User: The target is a type II toxin-antitoxin system HicB family antitoxin from unclassified Planctomycetaceae, possibly just one domain of it.

Target sequence: MTNLSAKNGSEEFKPLPQAAAESPVFSLNVHVCRTGEGVEAQAANLPGFSCCAADERTALQKLLAAVKNHVAGCLARGEVIEWIDPPKEPEDGMQHRVIPFHL

Starting nanobody, numbered sequentially along the chain: QVQLQESGGGLVQAGGSLRLSCAASGNISSLLVMGWYRQAPGKEREFVAAIIWGGTTYYADSVKGRFTISRDNAKNTVYLQMNSLKPEDTAVYYCASLIKPYWGQGTQVTVSS

Co-folded model of the target and the binder:
Amino acid sequence: MTNLSAKNGSEEFKPLPQAAAESPVFSLNVHVCRTGEGVEAQAANLPGFSCCAADERTALQKLLAAVKNHVAGCLARGEVIEWIDPPKEPEDGMQHRVIPFHL
Amino acid sequence: QVQLQESGGGLVQAGGSLRLSCAASGNISSLLVMGWYRQAPGKEREFVAAIIWGGTTYYADSVKGRFTISRDNAKNTVYLQMNSLKPEDTAVYYCASLIKPYWGQGTQVTVSS
């Protein structure tokens, strides 16, 4: 059983070799707004992604899952990611969210 | 802003091996997903392999089991180990970043029968 490097909580000087520079973080910019029966969420830095749900948490979860599936599919086919930079500006009535996620 | 420099190409007999390297410099956030593509004369560029910063890999079906992509994040270098080479692997091999795509200059691999 390997508790490899399991000395957490101690001042042992065992950082990872090459004190790992922070891994790059892929952040999704999202615009949200309330609609009649729920919330609409739109990706602002990837084209063609939006979803609706009864509440914001659910809408964001569905959007994030769709984006992750898209990115995974692109990588499996060797396709580049159509990242929009800078992100689209929110339309009137929309609020902005930044959601970090790891690939 | 990102510079990619390939090396390790050359002439090799069928069944042989080569290891390609891609040294990257510039904005590290652009190196999240790196990959290799190849283009043979008269053909369109095709995907070979990709690797995410955390080590997850992807391969084209034509190279699975023969090629291994890896990276050393401390050196900002991506590698392609090519084994059991076939004449159809002959191509210019390009290193690329796959988010906000950027391409290297290419390195020639020639596999003689």

Reply: All structures and outcomes here are computed rather than measured, with each effect drawn from a comparison of predicted interfaces.

User: Weaker or stronger: the binder with p.Ile52Thr?

Reply: Stronger, by prediction. In CDR2, Ile52 lies against the target's Leu75 and Leu103. The smaller threonine keeps only Leu103, and the pose shifts: the binder's Gly54 gains a backbone hydrogen bond with Leu103, and its Ile28 reaches the target's Pro24. Less bulk may let the loop settle against the end of the target chain. This mutant becomes the current lead.

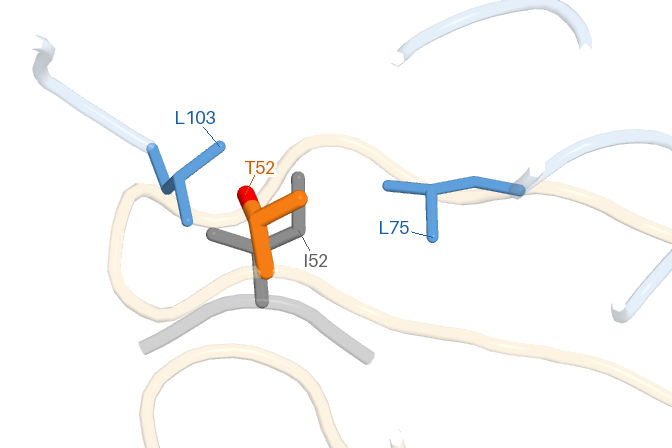
Close-up of p.Ile52Thr with Leu75 and Leu103, showing the old side chain in gray, the new one in orange and target residues in blue. In every panel, a dashed line is a polar contact in that particular model; the text follows the consensus of the predictions, so the two can differ.

User: If you tried p.Thr52Ser/p.Tyr59Asn, what would you anticipate for binding?

Reply: A predicted decline, so the current lead stays. Serine still touches the target's Leu103, and CDR2 position 59 has no lasting contact as either residue. Losing threonine's methyl group may loosen the fit, but the two mutations cannot be separated.

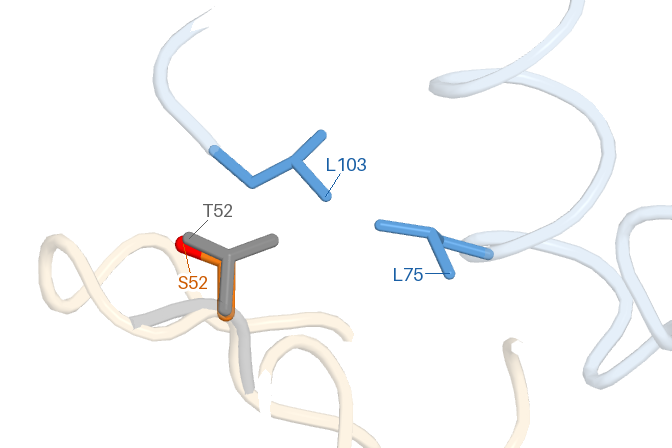
Close-up of p.Thr52Ser with the target's Leu75 and Leu103.

User: How does p.Val33Phe/p.Tyr58Met compare with the current lead?

Reply: It probably underperforms by a wide margin, and is dropped. In the current lead, Val33 of CDR1 meets the target's Leu75, while Tyr58 of CDR2 covers Leu75 and Ala76 on the same helix. The mutant cannot be placed reliably. Crowding by phenylalanine or loss of tyrosine's flat ring could be responsible.

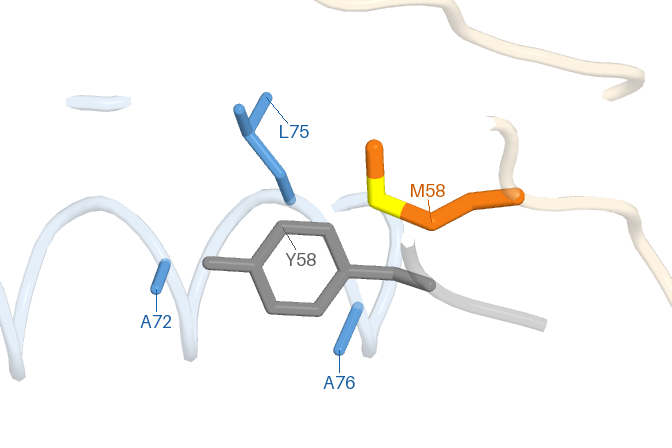
Close-up of p.Tyr58Met with the target's Ala72, Leu75 and Ala76.

User: Is binding lower or higher after p.Gly54Ile/p.Ile99Met?

Reply: Much higher, as modelled. In CDR2, Ile54 keeps glycine's backbone hydrogen bond to the target's Leu103 and adds nonpolar packing against it. In CDR3, Ile99 touches the target's Trp83, whereas the longer, flexible methionine also reaches Phe26 and Leu103.

The binder's Val33 gains Leu103 and its Leu98 gains Leu75 and Gly78, though its Pro101 leaves the target's Val80. Fuller burial of this hydrophobic patch is a plausible reason, with neither mutation claiming the credit alone. Both enter the current lead.

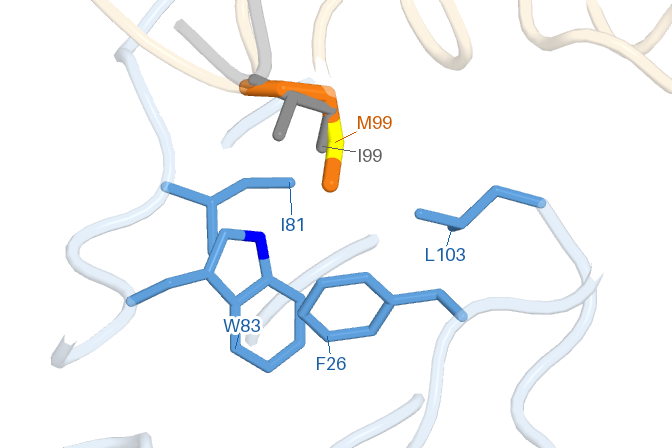
Close-up of p.Ile99Met with the target's Phe26, Ile81, Trp83 and Leu103.

User: Does p.Ile28Gly do anything to binding at all?

Reply: Yes, it is predicted to weaken it. Ile28 in CDR1 rests on the target's Pro24, which glycine only grazes. Proline's nonpolar ring seems to need a side chain to cover it, so isoleucine stays.

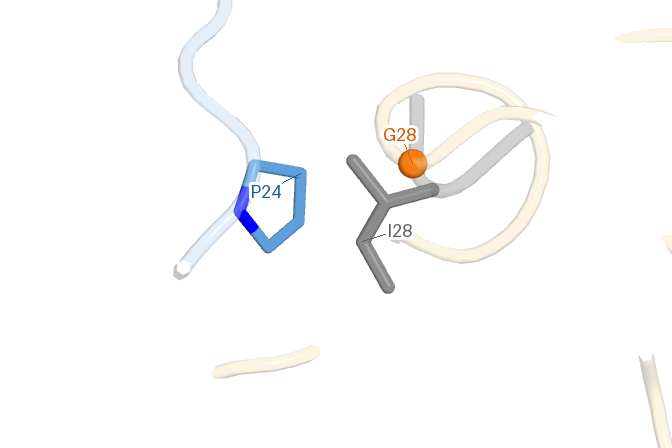
Close-up of p.Ile28Gly with the target's Pro24.

User: Weaker or stronger with p.Lys100Tyr?

Reply: Much weaker, in the prediction. Lys100 in CDR3 forms a salt bridge with the target's Asp85. Tyrosine lies against Trp83 and Asp85 instead, and the pose shifts. An uncharged ring apparently cannot replace the charge pairing, and lysine is kept.

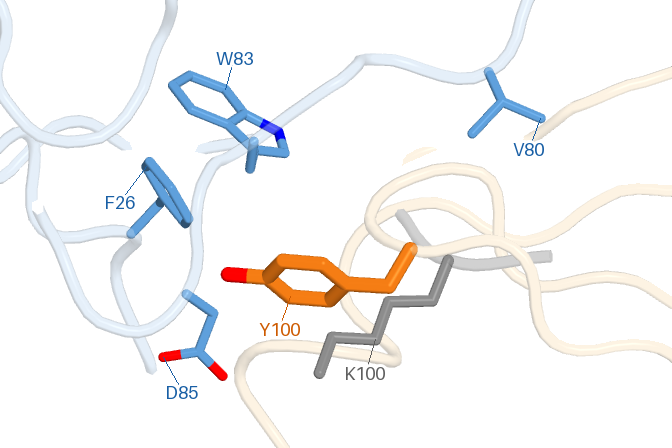
Close-up of p.Lys100Tyr with the target's Phe26, Val80, Trp83 and Asp85.

User: What would you anticipate from p.Val33Ile?

Reply: A large predicted decline. Isoleucine touches the target's Leu75 and Leu103 just as valine does, but the binder's Leu98 loses its hold on Leu75. The contacts only partly explain so large an effect, though even one extra carbon may crowd this spot. Valine remains.

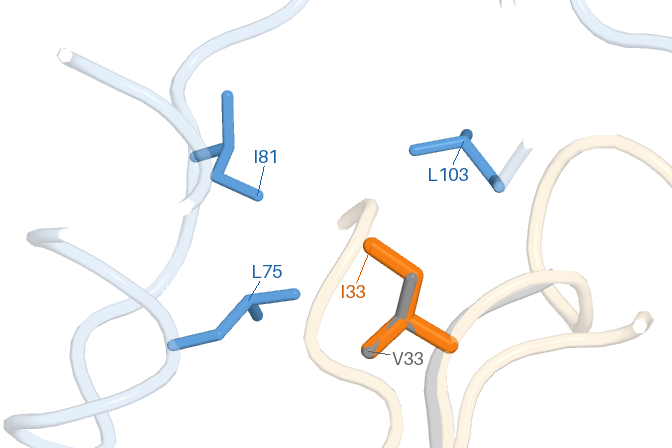
Close-up of p.Val33Ile with the target's Leu75, Ile81 and Leu103, the old binder laid onto the new pose.

User: Evaluate p.Thr52Tyr/p.Tyr58Leu against the current lead.

Reply: It probably falls far short, and is not kept. With no dependable pose, the new contacts are unknown. A large ring replaces the compact threonine beside the target's Leu103, while the ring covering its Leu75 and Ala76 is removed. Either CDR2 change could spoil the fit.

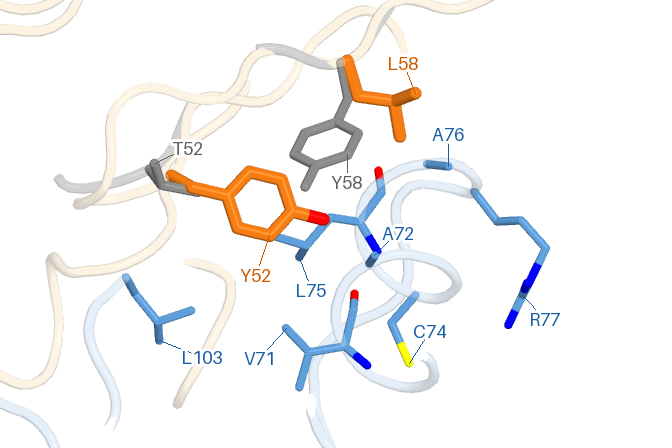
Close-up of p.Thr52Tyr/p.Tyr58Leu laid onto the earlier design's pose, with target residues including Leu75, Ala76 and Leu103.

User: Lower or higher binding after p.Ser29Ile?

Reply: Higher, by prediction. Ser29 in CDR1 has no consistent partner, whereas isoleucine packs against the target's Phe26. A nonpolar side chain suits that aromatic ring and probably extends the hydrophobic interface. The mutation joins the current lead.

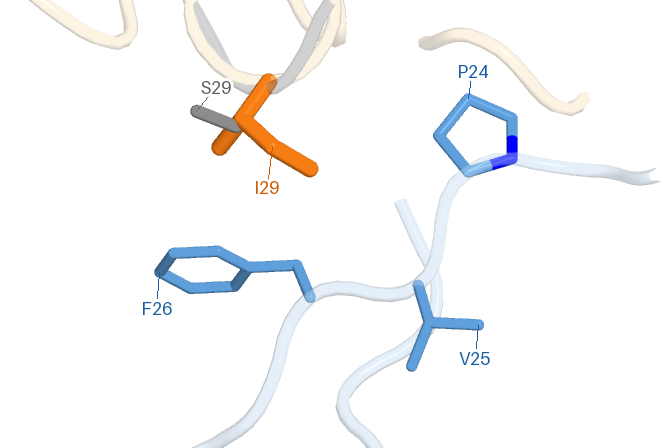
Close-up of p.Ser29Ile with the target's Pro24, Val25 and Phe26, the old binder laid onto the new pose.

User: Does p.Ile29Leu/p.Thr52Ile do anything to binding?

Reply: Yes, it is expected to weaken it greatly, so the current lead stands. Leu29 still meets the target's Phe26, but Ile52 leaves Leu103 and only brushes Leu75. The binder's Val33 also loses Leu103, its Ile54 loses the backbone bond to that residue, and its Phe47 leaves the target's Arg77. A new backbone bond from the binder's Met99 to the target's Trp83 does not compensate. The earlier comparison of isoleucine and threonine points toward position 52, though leucine may contribute.

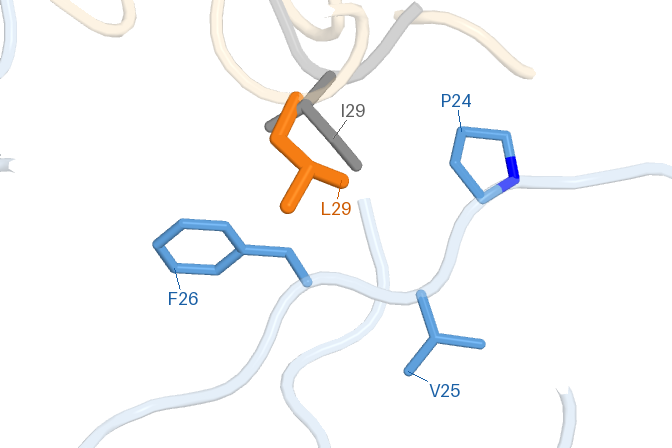
Close-up of p.Ile29Leu with the target's Pro24, Val25 and Phe26.

User: Weaker or stronger: p.Ile29Lys/p.Ile54Tyr?

Reply: Far weaker, as computed. Lys29 gives up the target's Phe26 and only skims Val25, while Tyr54 keeps both the backbone bond and the packing with Leu103. That suggests the charged lysine suits this nonpolar patch poorly, but a cost from tyrosine cannot be excluded. Both isoleucines stay.

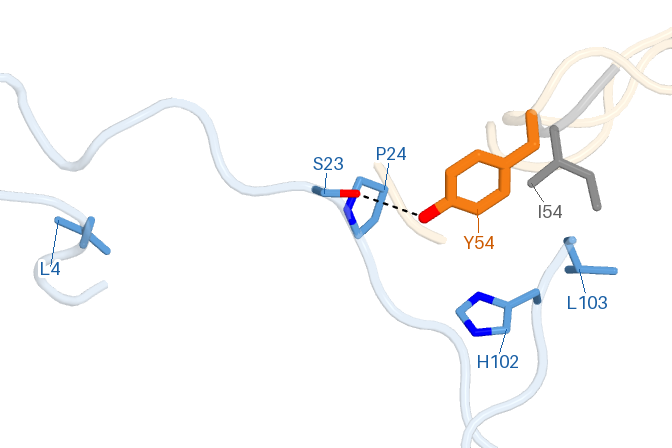
Close-up of p.Ile54Tyr with target residues including Pro24, His102 and Leu103.

User: If you tried p.Val33Arg/p.Ser97Asn, what would you expect?

Reply: A steep predicted decline, leaving the current lead unchanged. Val33 sits against the target's Leu75 and Leu103, while Ser97 in CDR3 has only a glancing contact with its Val80. No convincing pose emerges for the mutant. A long, charged arginine against leucines is the likelier problem, although asparagine's effect is not isolated.

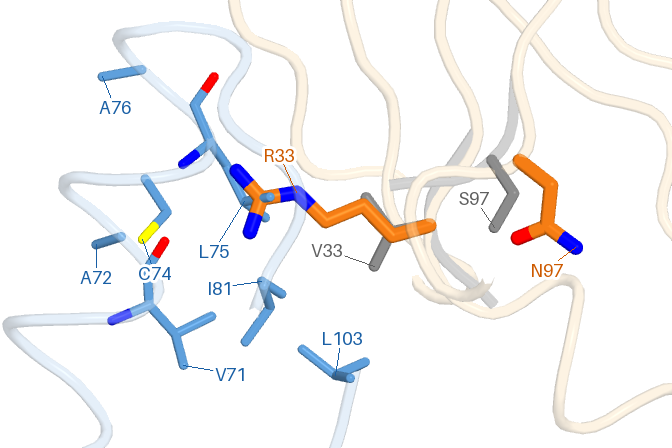
Close-up of p.Val33Arg/p.Ser97Asn laid onto the earlier design's pose, with target residues including Leu75, Ile81 and Leu103.

User: How does p.Lys100Ile compare with the current lead?

Reply: It probably underperforms. Isoleucine trades the salt bridge to the target's Asp85 for packing on Trp83. The binder's Ile29, Met99 and Pro101 pick up the target's Asp85, Ile81 and Val80 respectively, while its Phe47 and Leu98 lose Arg77 and Gly78. As with tyrosine, added packing seems not to repay the lost charge, so lysine stays.

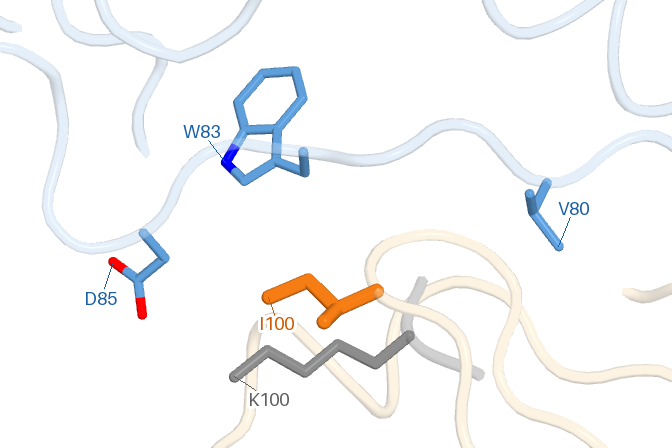
Close-up of p.Lys100Ile with the target's Val80, Trp83 and Asp85.

User: Is binding lower or higher after p.Leu32Phe?

Reply: Much lower, by prediction. Leu32 in CDR1 nestles among the target's Pro24, Phe26 and Leu103, and with phenylalanine the binder's placement becomes uncertain. Both residues are hydrophobic, so the larger, rigid ring may simply not fit. Leucine is retained.

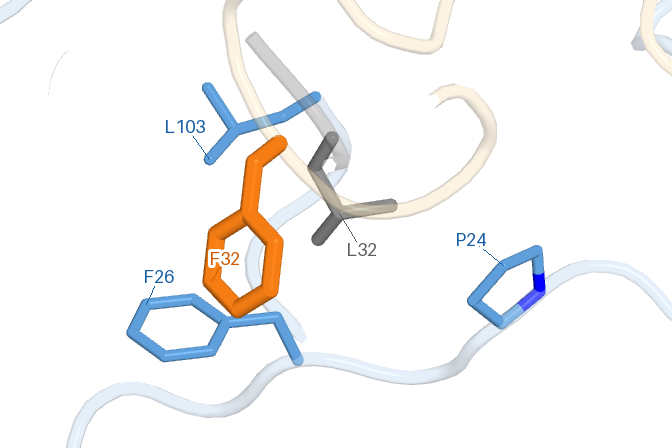
Close-up of p.Leu32Phe laid onto the earlier design's pose, with the target's Pro24, Phe26 and Leu103.

User: Does p.Trp53Val affect binding at all?

Reply: Yes, it sharply weakens the modelled binding. Trp53 in CDR2 covers the target's Pro24 and makes a backbone hydrogen bond with Leu103, while valine hardly reaches either. The pose shifts, and the binder's Val33 loses Leu103 as its Pro101 regains Val80. Tryptophan's broad ring probably holds the loop in position, and it stays.

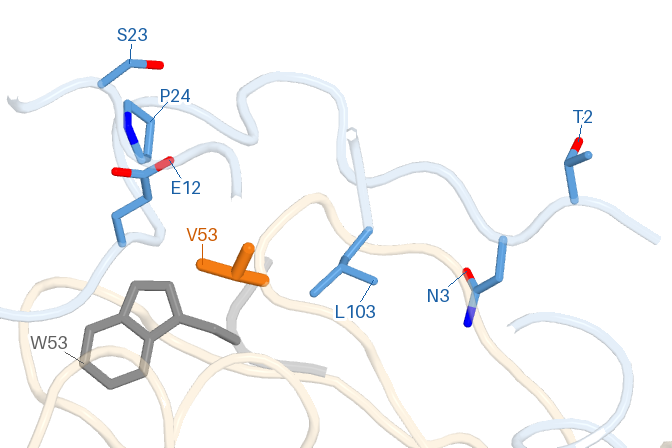
Close-up of p.Trp53Val with target residues including Ser23, Pro24 and Leu103.

User: Weaker or stronger with p.Thr52Trp?

Reply: Predicted to be far weaker. Threonine fits against the target's Leu103, but tryptophan leaves the binder without a trustworthy pose. Together with the isoleucine and tyrosine mutants, this suggests there is little room here. Threonine is kept.

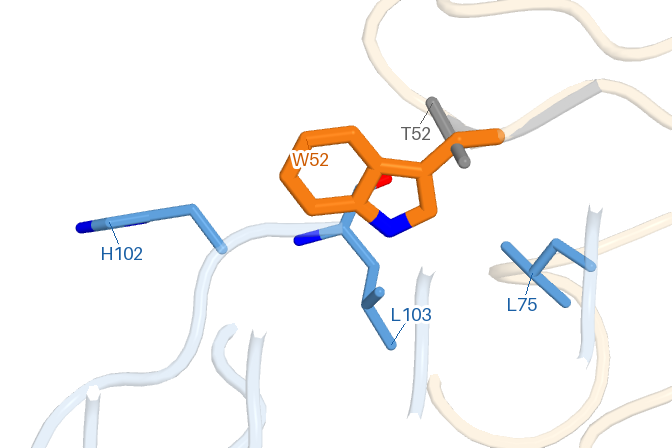
Close-up of p.Thr52Trp laid onto the earlier design's pose, with the target's Leu75, His102 and Leu103.

User: Which design is best overall?

Reply: The one carrying p.Ser29Ile/p.Ile52Thr/p.Gly54Ile/p.Ile99Met. It is predicted to bind far better than the starting nanobody, and its interface is modelled with confidence.

Final sequence: QVQLQESGGGLVQAGGSLRLSCAASGNIISLLVMGWYRQAPGKEREFVAAITWIGTTYYADSVKGRFTISRDNAKNTVYLQMNSLKPEDTAVYYCASLMKPYWGQGTQVTVSS

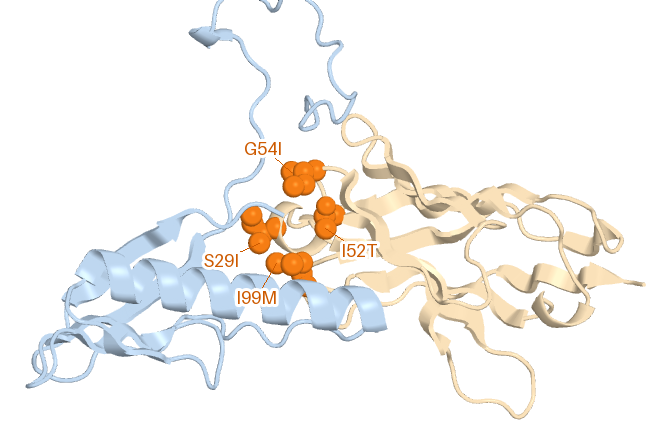
The whole final complex, with the target in pale blue, the binder in pale orange and side chains that differ from the start as orange spheres.

User: What does this target want from a binder?

Reply: The predictions favor closely fitted nonpolar side chains around the target's terminal Leu103 and nearby Pro24, Phe26, Leu75 and Trp83. On the binder, that means isoleucines at 28 and 29, leucine at 32 and a broad tryptophan at 53, with compact valine at 33 and threonine at 52. The binder's Ile54 and Met99 are favored as a pair, and a positive charge at 100 is preferred opposite the target's Asp85.

Backbone hydrogen bonds tie the binder's Trp53 and Ile54 to Leu103, and its Leu98 to Ile81. Its Tyr37, Phe47 and Tyr58 cover the target's Leu75 to Gly78 stretch, with Tyr37 bonding to the Gly78 backbone, though none of these three is varied alone.

The predictions argue against extra bulk at binder positions 32, 33 and 52, trimming 28 or 53, and removing the charge at 100. Less certainly, because those mutations come in pairs, they also disfavor charged side chains at 29 and 33.